# Mutational analysis of a minibinder against peptide deformylase

The target was bacterial peptide deformylase.

Target sequence: MAILPIKKYPDLVLRERAKEVNKIKKRTISLINNMIETMLAKKGIGLAANQVGVLQRIIIVDVASLNGDREKAHERDLIVLINPEILFQEGETMAEEGCLSFPKIMGKIKRAWKIRVKGLNINGEEVEIEATNWPARVFSHEIDHLNGVLFIDRMDKETKEAIKDQLGMLKKKNQRDEV

Starting minibinder: MSYEAKIKSIEYLKDKFEVAVLLIEKDDDGDPVGTFSGVLEGKRKDGDNEEKVEKFVKKNLKKIIKAYKKNQ

Predicted structure:
Amino acid sequence: MAILPIKKYPDLVLRERAKEVNKIKKRTISLINNMIETMLAKKGIGLAANQVGVLQRIIIVDVASLNGDREKAHERDLIVLINPEILFQEGETMAEEGCLSFPKIMGKIKRAWKIRVKGLNINGEEVEIEATNWPARVFSHEIDHLNGVLFIDRMDKETKEAIKDQLGMLKKKNQRDEV
Amino acid sequence: MSYEAKIKSIEYLKDKFEVAVLLIEKDDDGDPVGTFSGVLEGKRKDGDNEEKVEKFVKKNLKKIIKAYKKNQ
Repeated sequence: MAILPIKKYPDLVLRERAKEVNKIKKRTISLINNMIETMLAKKGIGLAANQVGVLQRIIIVDVASLNGDREKAHERDLIVLINPEILFQEGETMAEEGCLSFPKIMGKIKRAWKIRVKGLNINGEEVEIEATNWPARVFSHEIDHLNGVLFIDRMDKETKEAIKDQLGMLKKKNQRDEV
Repeated sequence: MSYEAKIKSIEYLKDKFEVAVLLIEKDDDGDPVGTFSGVLEGKRKDGDNEEKVEKFVKKNLKKIIKAYKKNQ
């Protein structure tokens, strides 16, 4: 198991659409285990494979931290979804989001209050999860990553203007490598 | 293992061009397993349109792969 490098904005991979996982292989499980270790080491509550530079439709979410008990996190409460698909969305909430790919940047994002998501677990079994409030927000955020959608894309103009200088500094810091 | 290089943007300057490239590493089943983001620079005459830039990137594929492996 290894800590994977987190890809930071404006890395090109963050704008890619991740590919469906058609077969769960030993390498798939190794990736998931490494993503979990990486998320926990970086104190994140969600992670998408795009963020570690692997374009596979895989997300992880720490549910125990999100159900109003943010002071407790257990590895057993981690949800892994392969090929997640939102079946249903309801309501709206507004809250601050951050992202491991955008260090020190926060902003208010509107999300559905409730979602229903289906996907595969690590055993390839279909599961459906209904989530509200904070867990719904994290699922929505991570699924966006799989489509190359970043939380800054969902900010209103006022919020985007407020973080403009921070975003510019991050972009300069993380300029792409010359080949 | 196989590699695909995707052109993400091209910036045309007076005497040069710059091309942002995403390299995707694929396993033997064709599944994406890693990526590398880089920028290539060339003389404007070698990349004054998209078609020429595509040829330039293909010509430099081994260089891009070498840069990726160095960052592993």

All structures and binding outcomes described here were computed, and none was tested by experiment.

## 1. D31E/G34H

In the starting design, the first template, binder loop residue D31 formed a salt bridge with target K25, and G34 on the third strand grazed target G53. D31E/G34H gave a large predicted loss. E31 only brushed target E20 and K25, H34 gained nothing, and binder V39 lost its backbone hydrogen bonds to target D177 and V179. The strand may have been displaced, although neither mutation could be blamed individually.

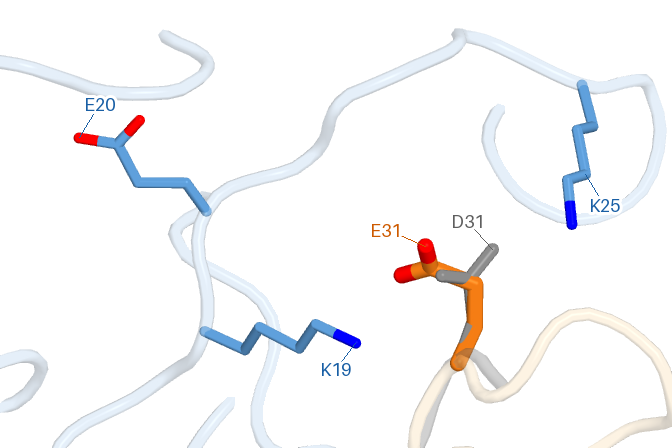
D31E is shown with the old side chain in gray, the new one in orange, and target K19, E20 and K25 in blue. These views use one predicted model apiece and draw its polar contacts as dashes; the text follows the consensus of the predictions, so the two can differ.

## 2. F36Y

F36Y added a hydroxyl to a third-strand residue in marginal contact with target V179. The mutation was predicted to be neutral and was not kept. Y36 lay against target D177 and hydrogen-bonded to it, a gain perhaps offset by the cost of removing water from both polar groups.

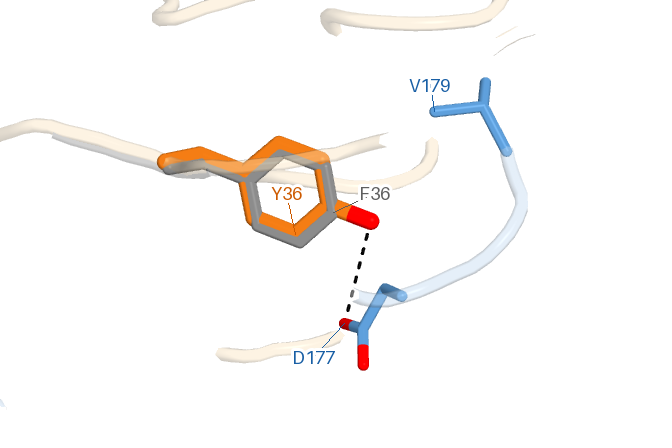
F36Y is shown beside target D177 and V179.

## 3. V39N

Binder V39, on the third strand, rested against target R176 and paired through its backbone with target D177 and V179. V39N was expected to enhance affinity and became the template. Asparagine preserved these contacts and added a hydrogen bond to R176, while binder F36 settled against target V179 and binder N71 bonded to target D177. An amide probably suited the target's charged C-terminal tail better than a nonpolar side chain did.

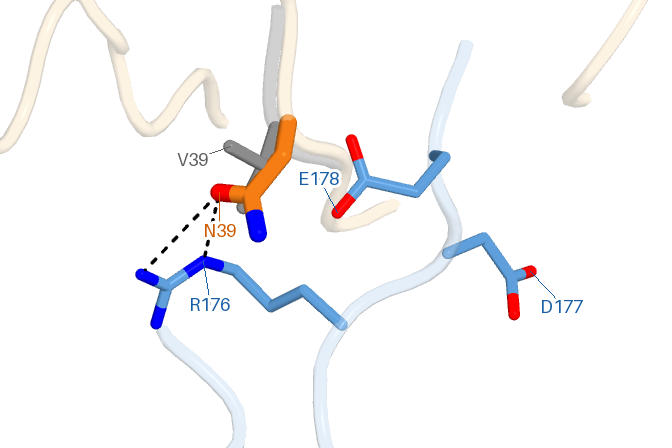
V39N is shown with target R176, D177 and E178.

## 4. G34A/K63R

G34A/K63R altered the strand glycine near target G53 and a helix lysine that lay against target V179 and hydrogen-bonded to its backbone. By the model, this variant was much less likely to bind. A34 remained peripheral, R63 made no lasting contact, and binder A20, F36 and S37 lost interactions with target R176, V179 and L12, respectively. Crowding at position 34 or a poor fit of arginine could have been responsible.

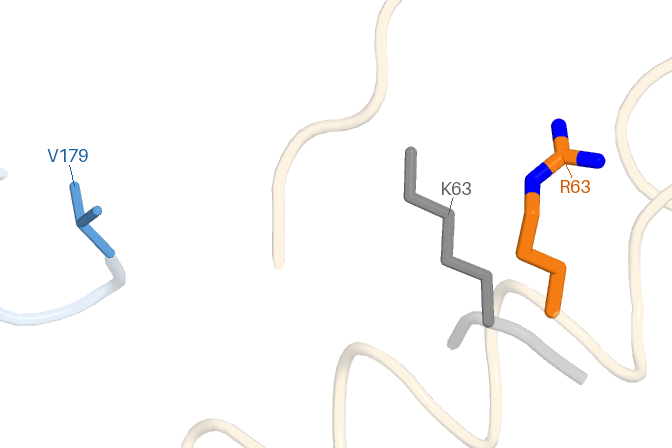
K63R is shown next to target V179.

## 5. D15K

D15K reversed the charge of a binder loop residue that had no persistent contact with the target. It was predicted to be deleterious. K15 also stayed clear of the target, and binder D31 gained a salt bridge with target K19, so the contacts did not explain the result.

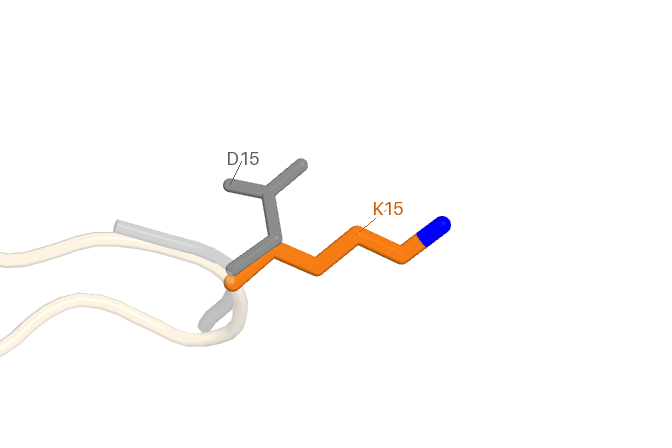
D15K is shown with no target residue near enough to be drawn.

## 6. Y12W/G38A

Binder Y12, on the first strand, did not engage the target, while G38, on the third, lightly touched target R176, D177 and V179. Y12W/G38A produced a predicted gain, and both mutations were carried forward. W12 remained outside the interface, whereas A38 packed against target V179. Binder A20, L40 and N71 gave up contacts with the tail. A methyl group meeting valine was a plausible source of the gain, but an indirect contribution from W12 could not be excluded.

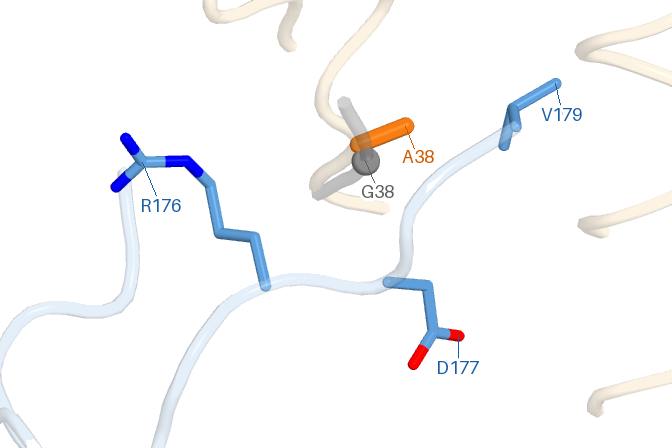
G38A is shown with target R176, D177 and V179.

## 7. N39Y/K63D

N39Y/K63D replaced the strand asparagine that bonded to target R176, D177 and V179, together with the helix lysine resting on V179. The pair was expected to reduce affinity. Both new residues made only glancing contacts, and the hydrogen bonds at position 39 disappeared, although binder L40 regained contact with target V179. Tyrosine may have been too bulky for backbone pairing, and aspartate may have been repelled by the acidic tail.

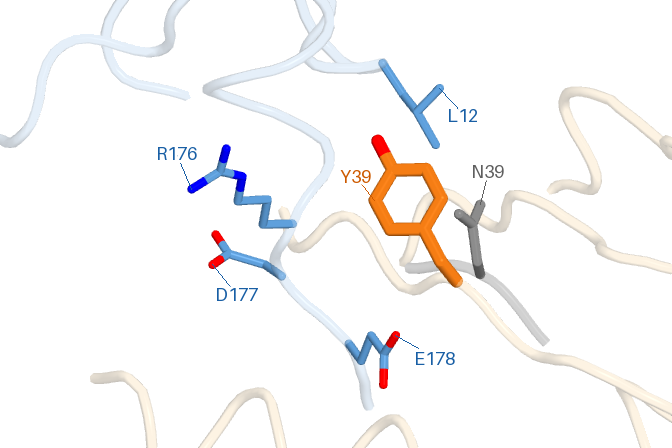
N39Y is shown among target L12, R176, D177 and E178.

## 8. A20F/G30A

Binder A20, on the second strand, touched target L12, and the backbone of loop residue G30 hydrogen-bonded to target K19. A20F/G30A was predicted to be strongly deleterious. The binder shifted, neither new residue held a contact, and binder S37 lost interactions with target D11 and L12. Either phenylalanine overfilling a small space or alanine straining a glycine-dependent turn could have caused the movement.

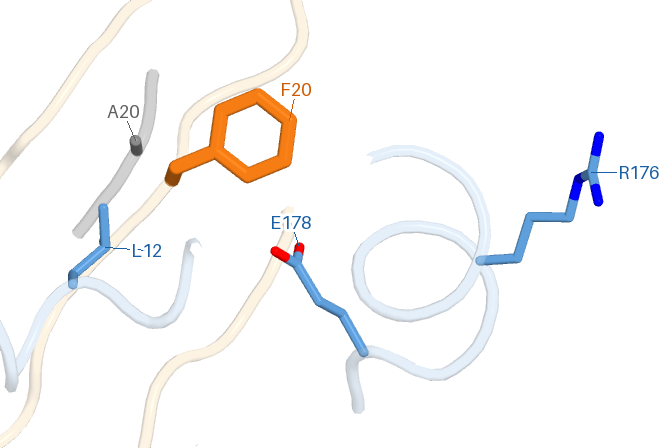
A20F is shown with target L12, R176 and E178.

## 9. D31S/T35Q

In the template, loop residue D31 formed salt bridges with target K19 and K25. Binder T35, on the third strand, sat against target V13 and L55 and hydrogen-bonded to the backbone of target G53. D31S/T35Q brought a large predicted loss. The model could not place this variant reliably, leaving its contacts uncertain. Removing a complementary charge and lengthening a compact, strand-favoring side chain were both possible causes.

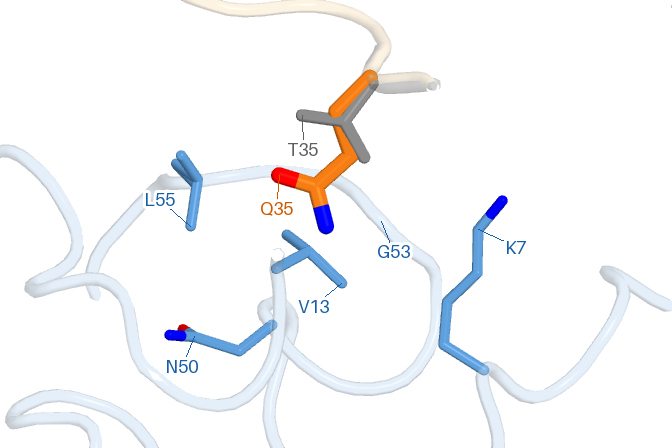
T35Q is shown with target K7, V13, N50, G53 and L55, with the variant superimposed on the template's pose.

## 10. G34L

G34L changed only the third-strand glycine that skimmed target G53. It was expected to reduce affinity sharply. L34 came into no firmer contact, while binder F36, S37 and A38 lost their packing against target D177, R176 and V179, respectively. Together with the histidine and alanine variants, this suggested that a side chain here disturbed the seating of the strand farther along.

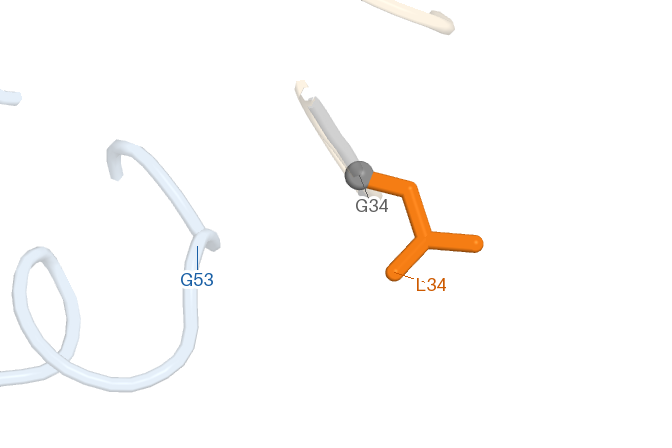
G34L is shown near target G53.

## 11. E41T

Binder E41, on the third strand, had no stable target contact in the template, though in the starting design it had lain near the like-charged target E178. E41T made binding more likely, by the model, and was adopted. T41 hydrogen-bonded to E178 through both backbone and side chain, and binder N39 now packed against E178 too. A short, neutral hydroxyl residue probably approached this acid more easily than another carboxylate could.

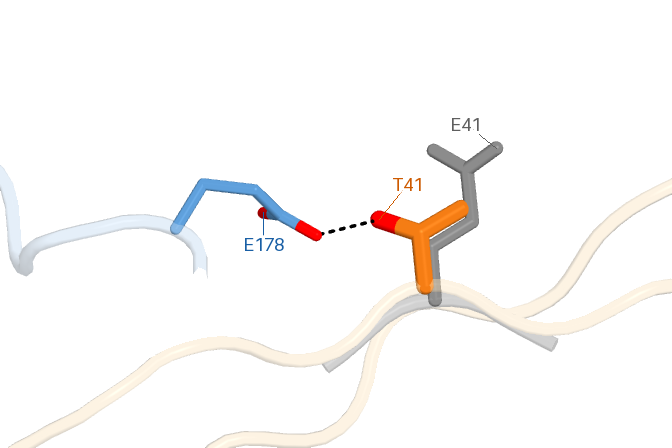
E41T is shown beside target E178.

## 12. A67N

A67N placed an amide on the binder helix where alanine had rested against target V179. The result was a predicted loss. N67 scarcely reached V179, suggesting that a small nonpolar group was the better partner for this valine.

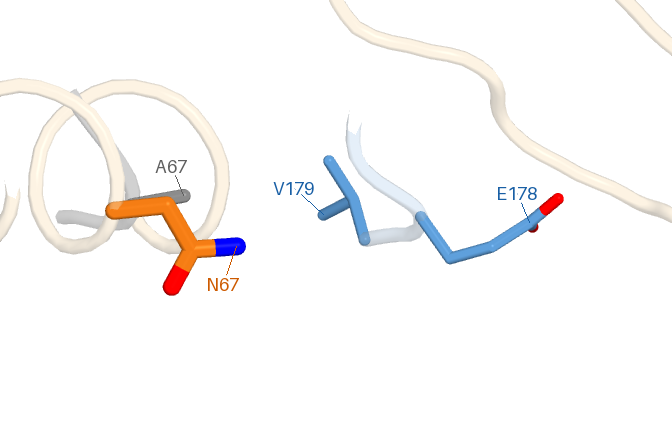
A67N is shown with target E178 and V179.

## 13. A20P

A20P substituted the second-strand alanine that contacted target L12. Affinity was expected to fall substantially. P20 still touched L12 and also reached target R176, and binder L40 met target V179, but binder K8 lost its contact with L12. Proline lacks a backbone NH and restricts backbone geometry, so distortion of the sheet may have outweighed the added contacts.

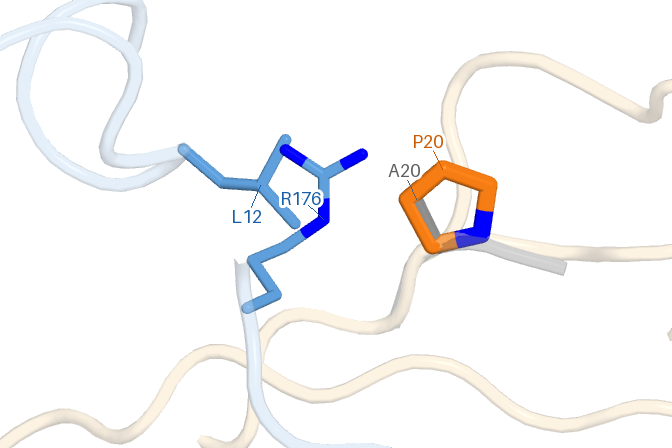
A20P is shown with target L12 and R176.

## 14. K8L/A67R

Binder K8, on the first strand, lay against target L12 and formed a salt bridge with target E16, while helix residue A67 touched target V179. K8L/A67R was predicted to be deleterious. L8 contacted L12 and E16 but could not pair charges. R67 kept the V179 contact, formed a salt bridge with target D177 and bonded to the backbone of target E178, yet binder N39 lost its hold on target R176. The new interactions apparently failed to compensate for those lost, although the two mutations were not tested separately.

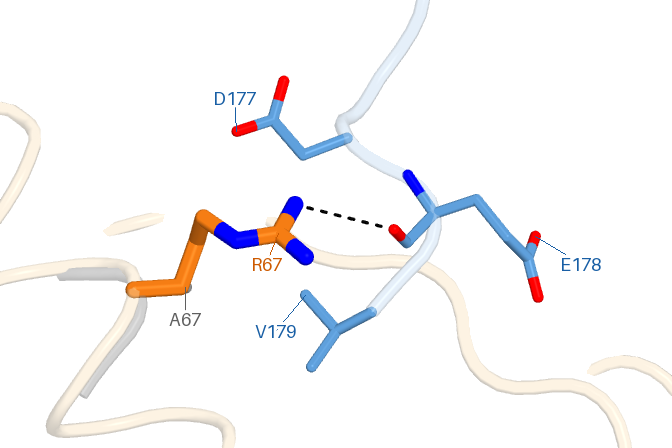
A67R is shown with target D177, E178 and V179.

## 15. K6A

K6A shortened the other first-strand lysine paired with target E16. Predicted affinity was essentially unchanged, and the template was retained. A6 had no lasting contact, binder I24 left target L55, and binder A20 gained target R176. The salt bridge was perhaps dispensable because binder K8 also paired with E16.

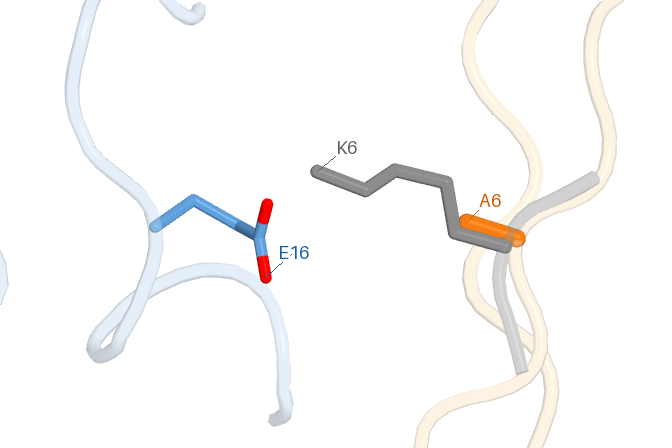
K6A is shown near target E16.

## 16. K6H/G30W

K6H/G30W replaced that same partner of target E16 and the loop glycine whose backbone bonded to target K19. By the model, the variant was far less likely to bind. No dependable binding orientation emerged. Since position 6 had tolerated alanine, tryptophan in the loop was the likelier cause, though this remained an inference.

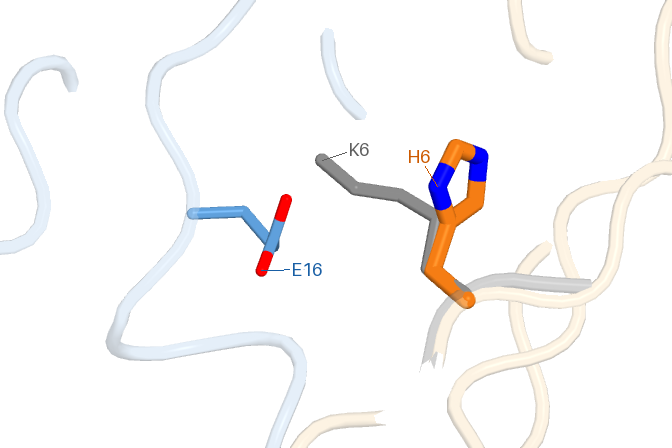
K6H is shown with target E16, with the variant superimposed on the template's pose.

## The final design and the target's preferences

The best design was variant 11, which carried Y12W/G38A/V39N/E41T. It had a confidently modelled interface and represented a large predicted gain over the starting design.

Final minibinder: MSYEAKIKSIEWLKDKFEVAVLLIEKDDDGDPVGTFSANLTGKRKDGDNEEKVEKFVKKNLKKIIKAYKKNQ

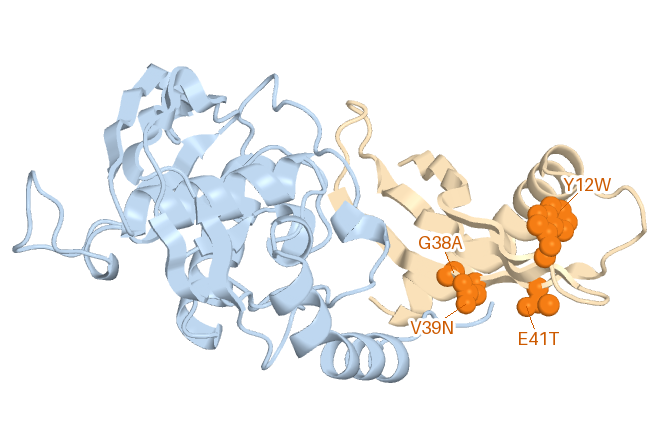
The final complex is shown with the target in pale blue, the binder in pale orange, and side chains that differ from the start as orange spheres.

The predictions favored a binder whose third strand paired with the target backbone at G53 and along the C-terminal tail. Compact polar residues suited this strand: T35 beside target G53, S37 at target D11, N39 at target R176 and T41 at target E178. The last two had the clearest support, each having given a predicted gain alone. Small nonpolar residues at binder positions 38 and 67, together with K63, met target V179.

Elsewhere, the favored design covered target L12, V13 and L55 with nonpolar A20, L22, I24 and P32. It offered K8 to target E16, with K6 apparently optional, and presented an acidic loop containing D27, D29 and D31 to target K25 and R27. Several of these positions were never varied, so their roles rested on modelled contacts alone.

The predictions argued for keeping glycine at binder position 34 and, less certainly, at 30, and for avoiding proline at 20, asparagine at 67, lysine at 15 and glutamate at 41. Aromatic residues at 20 or 39 and replacements of K8, D31, T35 or K63 also appeared unfavorable, but only on the evidence of paired mutations.